Design review of an antibody Fv against a PilZ domain-containing protein

The target is a PilZ domain-containing protein from Nitrospiraceae: MAPDTPTSKPSARDRRAYFRVNTVLPISIQAETDTTEGEFIEKSVNISGGGMSVTVNVAYRPDDVLSITLILPDQVTFKTYAEVLWLDPLPYHAGTYRLHARFVRMNTQNQELLIRHILGFQRSRLENHYSA

The starting Fv, numbered sequentially along each chain: VH: QVQLQQSDAELVKPGASVKISCKASGYDVTKLAMHWVKQKPEQGLEWIGYIYLGRGKTKYNEKFKGKATLTADKSSSTAYMQLNSLTSEDSAVYFCKMMPPYYWGQGTTLTVSS VL: DIVMTQSQKFMSTSLGNRVSVTCKASQNVDLFLAWFQQKPGQSPKTLIYSIYDRHSGVPDRFTGSGSGTDFTLTINNVQSEDLAEYFCQQSYSDPYTFGGGTKLEIK

A model of the two together, with the target as the first chain:
């Protein structure tokens, strides 16, 4: 099998996908096969165009695929799937974990939508920093 | 675009009960929580509790347990708040709000007068 | 309960000025801090959530800043329609509590 030849360096547009922001978003997280919970809870998330981390109280396993729905500020319901990468148990909080996941099955249009919102958060915060 | 429409102002006597409604229109809101907030002049805003419109799961500010009862009708996307054993301290404007996506109803004025 | 304190109940300013409304939490509220605007006779309107992030349709002259326990809503280039009462709210821990409000007036 030939080695990966690429320009492994992402394009300027691809690099935007790596910017991460911390924010509070309404989120619904379910295992892909689970139909029982779909209520939105506001959670502190760290999110990029490529993935996210968030605190959960379910011990998902690596390679589990989760159905994730976010509500973005313009009432934009953003539905996606994320593959569990790992969980960190949280100290002093038994049964609570920091979930780390990458987005999968995301089409180009949805990826651009998510990246635009993330850059909007980042830009607003840079303006705040300089104005203060 | 979610819009929250509350029931009309109420004038009631001490000791009575009242039921205030908040109807959400727009997209499917059954997975969202409806919050209730009390506003008295000069006393600011107090959070009463929430109810999920779909399953009816509730959470109450301890201060309002026994005073307020939250219910919902999933089929009409309507939340209700019943206030019991009314006194003049219950006179206020009551708001519903949808925590996400951060919309507020127009408010319902309750006047408890002897 | 987490106490949210807005130490200035009233503020006066002139059109075009920059004003800052402050809010202090009695303990760390992480990112769970929002700002609302309420004009006389109206329901509140959401301005800022997650300390920094403007709600859709809010002019960019409204900015939020701060962290942990100390938060500021800054209004640049004050316009006549900005005459209102401003509230902070934490949603980190129930009961979700509001600041006492700050009324902004124009001289």

All structures and effects on binding described here are computed, not measured.

The first trial pairs heavy-chain Y102F with light-chain L31Q. Y102, in CDR-H3, hydrogen-bonds to the target's E42, while L31, in CDR-L1, rests against target N22 and T23. Predicted binding is far worse than for the starting design, which remains the parent. No reliable pose emerges, so the lost hydroxyl and the more polar side chain at 31 are both suspects.

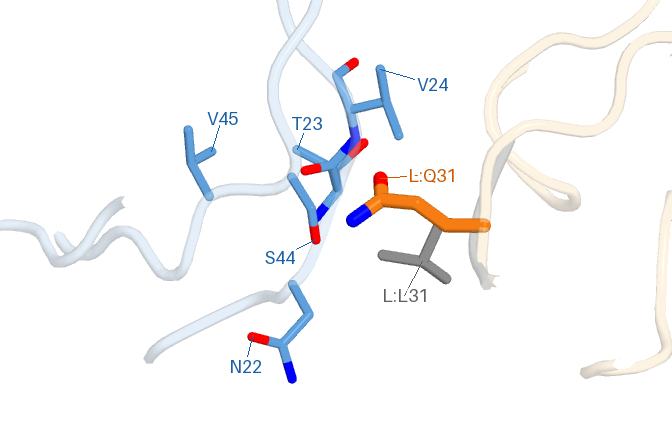
Light-chain L31Q on the parent's pose near target N22 and T23, with the old side chain gray, the new one orange and target residues blue. In every panel, a dashed line is a polar contact in that particular model; the text follows the consensus of the predictions, so the two can differ.

Heavy-chain Y52I/Y102N replaces that same Y102 and a CDR-H2 tyrosine that lies against target E39 and hydrogen-bonds to the F40 backbone. The computed effect on binding is strongly negative. The variant has no dependable placement, perhaps because isoleucine cannot form the side-chain hydrogen bond and asparagine has less reach than tyrosine.

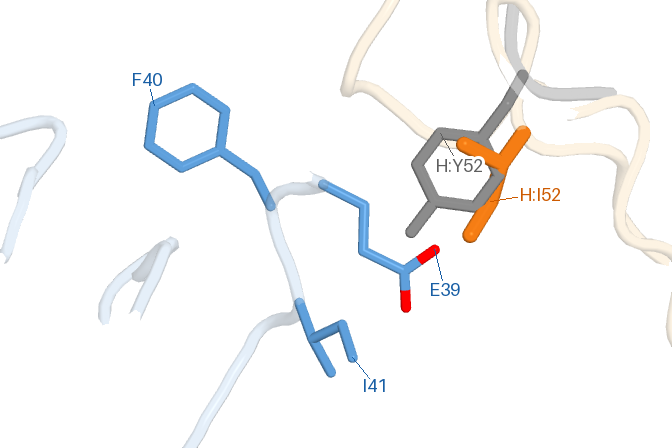
Heavy-chain Y52I beside target E39, F40 and I41.

Heavy-chain P100G/Y103H alters two CDR-H3 residues: P100 touches target P26, and Y103 hydrogen-bonds to target Q75. Against the parent, the pair is predicted to win on binding, and it becomes the new parent. The G100 backbone hydrogen-bonds to target E42, which Y102 releases, and H103 makes no lasting contact. Heavy-chain M99 gains target I41, and P101 gains I71 and P73. Glycine's flexibility may let the loop settle onto this nonpolar surface, though neither change is tested alone.

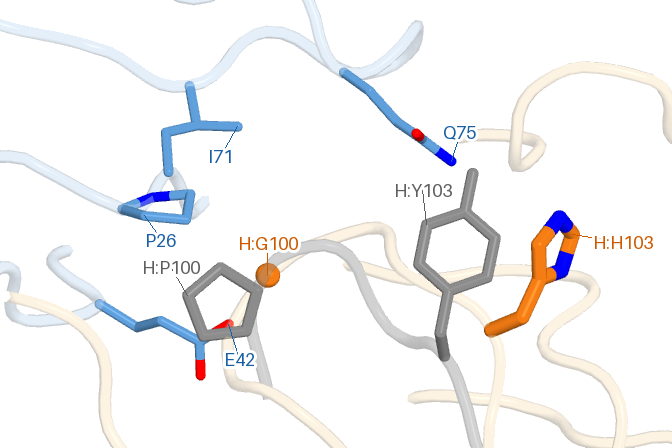
Heavy-chain P100G/Y103H with target P26, E42, I71 and Q75.

Light-chain Y49E/S50F changes a framework tyrosine touching target P73 and a CDR-L2 serine that hydrogen-bonds to target T23 and the V24 backbone. With these in place, the Fv is expected to bind far worse. The model cannot place it with confidence. Phenylalanine lacks the serine's hydroxyl and may be too bulky so close to the target strand.

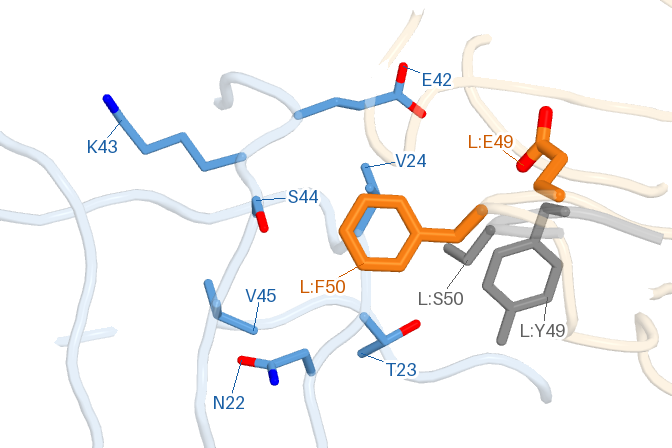
Light-chain Y49E/S50F on the parent's pose near target T23, V24 and E42.

Next comes heavy-chain K31R with light-chain H55S. K31, in CDR-H1, lies along the target's E37 to F40 loop, bonding to the backbone at both ends; H55, in CDR-L2, has no lasting contact. Predicted affinity increases, and this variant becomes the parent. R31 keeps the backbone bond to target F40 and adds a salt bridge with E37 and hydrogen bonds to S28 and the G38 backbone. S55 stays clear of the target. Arginine's several hydrogen-bond donors offer a plausible explanation, but an indirect effect of H55S remains possible.

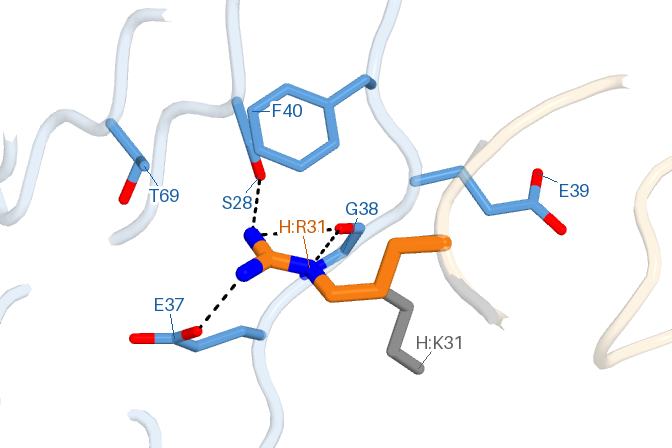
Heavy-chain K31R with target S28, E37, G38 and F40.

Light-chain L31H/F32L changes two CDR-L1 neighbors, L31 against target N22 and T23, and F32 against V24 and S44. Binding is predicted to be worse than the parent's. H31 retains only N22 and L32 only V24, so thinner coverage of these target strands may be the cost.

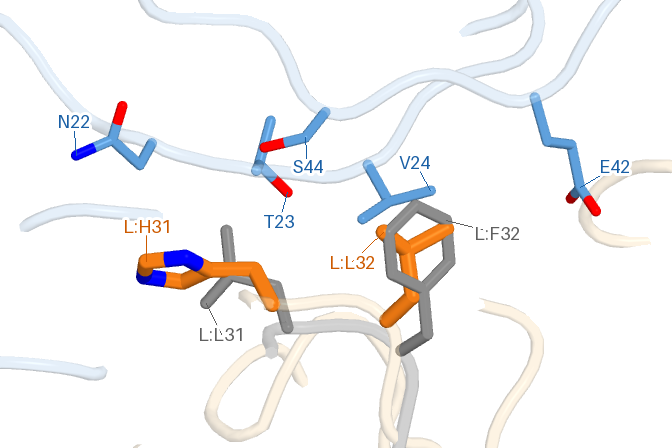
Light-chain L31H/F32L with target N22, T23, V24 and S44.

Heavy-chain Y52D is paired with light-chain D53Y. Y52 contacts target E39 and F40; D53, in CDR-L2, hydrogen-bonds to target T23, touches F121 and forms a salt bridge with R125. The computed outcome is strongly negative for binding. D52 puts a negative charge beside target E39 and loses the F40 bond. Y53 spreads over target T23, F121, S124 and R125 and bonds to the N22 backbone, but gives up the salt bridge. Poorer charge matching at both sites probably outweighs the added surface.

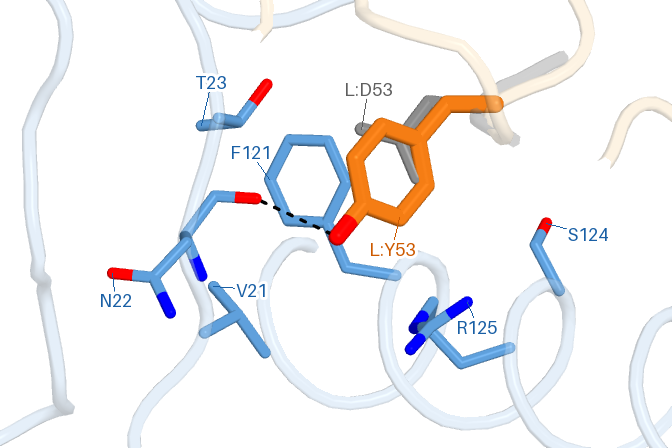
Light-chain D53Y with target N22, T23, F121, S124 and R125.

Heavy-chain G100Y with light-chain S50D replaces the glycine bonded to target E42 and the serine bonded to T23 and V24. Against the parent, the pair is predicted to lose heavily on binding. No trustworthy complex results. Tyrosine may crowd CDR-H3, while aspartate cannot donate a hydrogen bond as serine does.

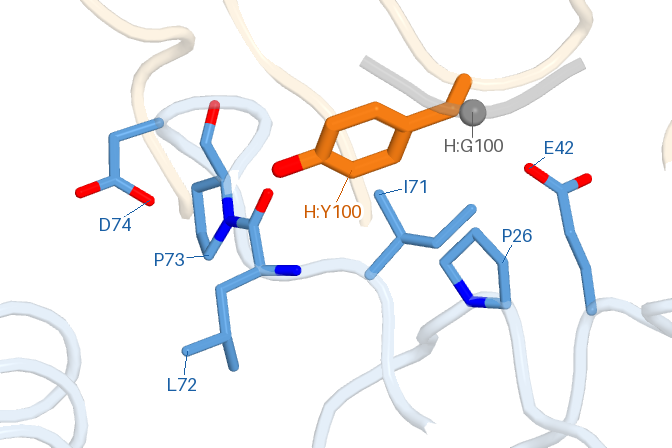
Heavy-chain G100Y on the parent's pose near target P26, E42 and I71.

Heavy-chain R31T/R55I replaces two arginines, R31 with its salt bridge to target E37, and R55, in CDR-H2, with its bridge to E39. With both changes, the Fv is expected to bind far worse. Its pose is unresolved. Two short, branched side chains may leave this acidic loop with too few polar partners.

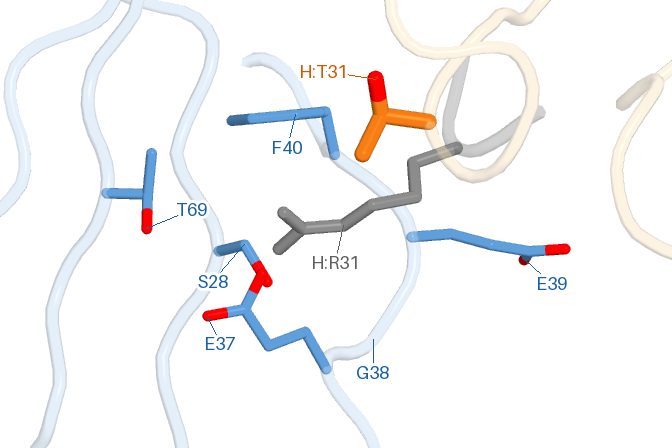
Heavy-chain R31T on the parent's pose near target S28, E37 and F40.

Heavy-chain Y102H with light-chain S50H changes a tyrosine now resting against target Q75 and the serine bonded to T23 and V24. Predicted affinity decreases. H102 only grazes Q75, and H50 keeps the V24 backbone bond but loses T23. Light-chain CDR-L1 gains contacts with target V24, E42 and S44, yet heavy-chain P101 loses I71, P73 and its backbone bond to Q75. Loosening of CDR-H3 may explain the drop.

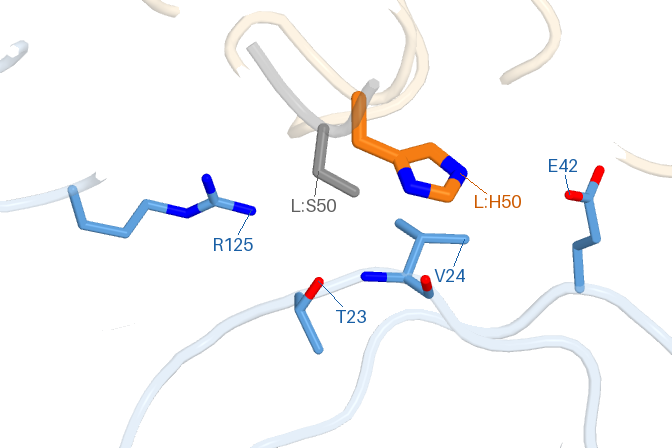
Light-chain S50H with target T23, V24 and E42.

Heavy-chain R31S with light-chain F32I changes the arginine spanning target S28 and the E37 loop, and the ring against V24 and S44. Predicted binding is far worse. S31 still hydrogen-bonds to target E37 and the G38 and F40 backbones, but loses S28 and the salt bridge. I32 hardly reaches V24, and heavy-chain R55 loses its bridge to target E39. Reduced reach at both sites is a likely reason.

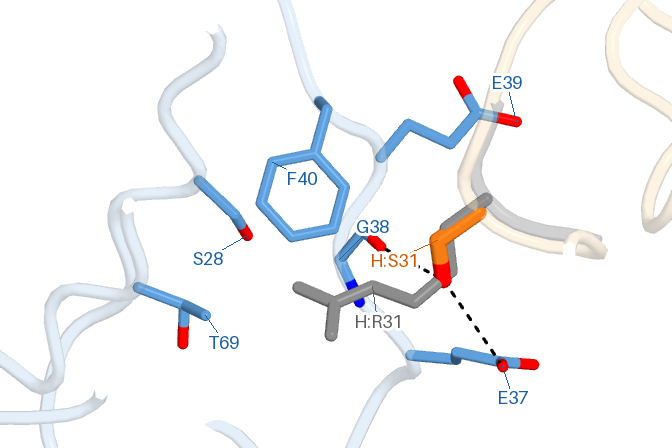
Heavy-chain R31S with target S28, E37, G38 and F40.

Heavy-chain Y102P with light-chain Y52L replaces tyrosines that lie against target Q75 and, from CDR-L2, the helical residue R125. The computed effect on binding is strongly negative. With no reliable pose, the cause is uncertain: proline may distort CDR-H3, and leucine offers arginine no aromatic face.

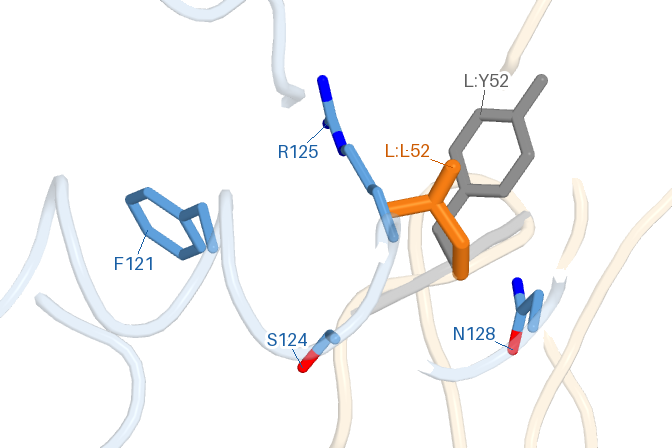
Light-chain Y52L on the parent's pose near target S124, R125 and N128.

Light-chain F32L/Y49E combines two changes seen earlier, at the rings touching target V24 and S44, and P73, respectively. The variant is predicted to roughly tie on binding, and the parent is kept. L32 holds only V24, and E49 sits near the like-charged target E42; the contacts do not explain why this costs so little. The tie suggests that L31H and S50F, the earlier partners of these changes, were the larger liabilities.

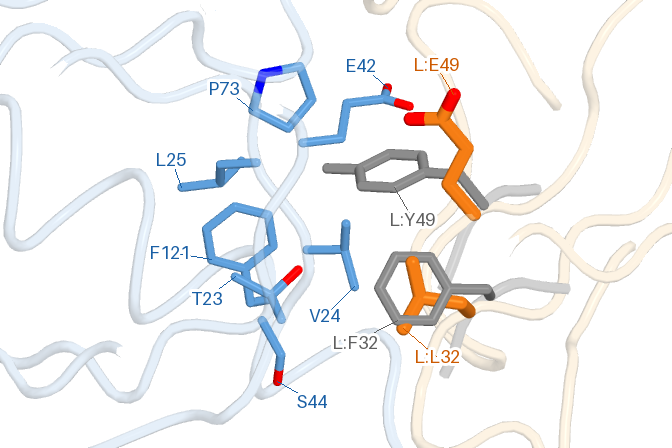
Light-chain F32L/Y49E with target V24, E42, S44 and P73.

Heavy-chain R55Y with light-chain Y52N changes the arginine bridging to target E39 and the tyrosine against R125. With these in place, the Fv is expected to bind far worse. No convincing placement is found. Both replacements of light-chain Y52 accompany large losses, hinting that its ring matters, though each comes with a second change.

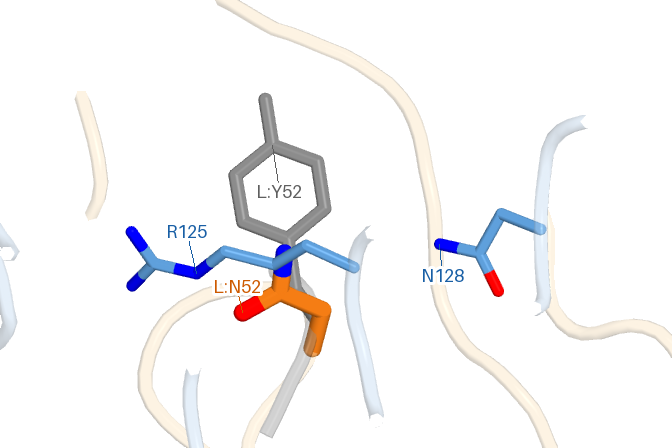
Light-chain Y52N on the parent's pose near target R125 and N128.

Heavy-chain D28P/R55S changes a CDR-H1 aspartate with no lasting target contact and, again, the arginine bridging to E39. Predicted affinity increases, and the variant becomes the parent. P28 nestles against target F40 and I71, while heavy-chain L32 gains I71 and Y27 gains T77. S55 hydrogen-bonds to target E39. The R55 salt bridge is therefore dispensable here, as is the one from R31 to target E37, which also disappears. A nonpolar ring replacing a charge beside a hydrophobic patch plausibly helps, although the two changes are not separated.

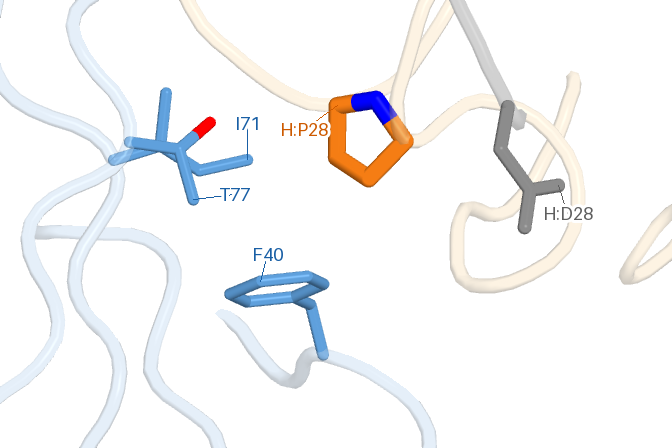
Heavy-chain D28P with target F40, I71 and T77.

Heavy-chain M99L/G100K changes the CDR-H3 methionine spanning target P26, F40, I41 and E42, and the glycine bonded to E42. Predicted binding is worse. K100 forms a salt bridge with E42, but L99 loses F40 and I41, and heavy-chain P28, L32 and P101 all lose target I71. The new charge pair apparently cannot repay the lost nonpolar contact.

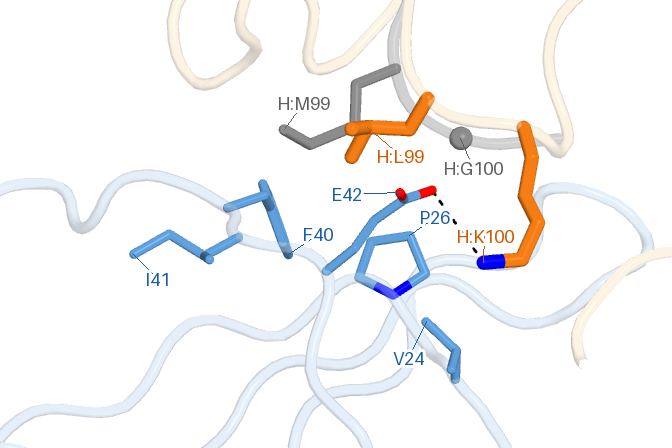
Heavy-chain M99L/G100K with target P26, F40, I41 and E42.

The best design carries heavy-chain D28P/K31R/R55S/P100G/Y103H and light-chain H55S. Its modelled interface is confident, and it is predicted to bind far better than the start.

Its sequence is: VH: QVQLQQSDAELVKPGASVKISCKASGYPVTRLAMHWVKQKPEQGLEWIGYIYLGSGKTKYNEKFKGKATLTADKSSSTAYMQLNSLTSEDSAVYFCKMMGPYHWGQGTTLTVSS VL: DIVMTQSQKFMSTSLGNRVSVTCKASQNVDLFLAWFQQKPGQSPKTLIYSIYDRSSGVPDRFTGSGSGTDFTLTINNVQSEDLAEYFCQQSYSDPYTFGGGTKLEIK

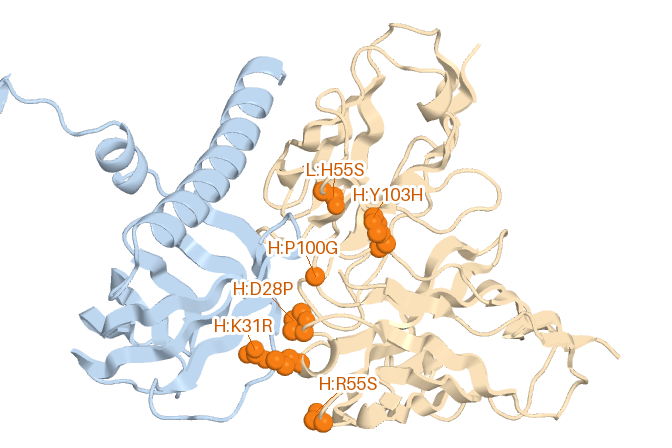
The whole final complex, with the target pale blue, the Fv pale orange and side chains that differ from the start as orange spheres.

The predictions favor nonpolar cover over the target's P26, F40, I41, I71 and P73, supplied by heavy-chain P28, L32, M99 and P101. They favor glycine at heavy-chain 100, whose backbone meets target E42, and tyrosine at 102, against I71 and Q75. The target's acidic E37 to F40 loop suits hydrogen-bond donors and positive charge: heavy-chain R31, Y52 and K57, with serine sufficient at 55.

On the light chain, the predictions favor L31 against target N22 and T23, a small hydroxyl at 50 for T23 and V24, and an aromatic Y52 and acidic D53 at target R125. Phenylalanine at light-chain 32 covers target V24 and S44, though leucine can be tolerated. Because every trial pairs two changes, these preferences are inferences. They argue against an acid beside target E39, bulk at heavy-chain 100 or light-chain 50, short side chains at heavy-chain 31, and gaining a salt bridge at the expense of the contacts around target F40 and I71.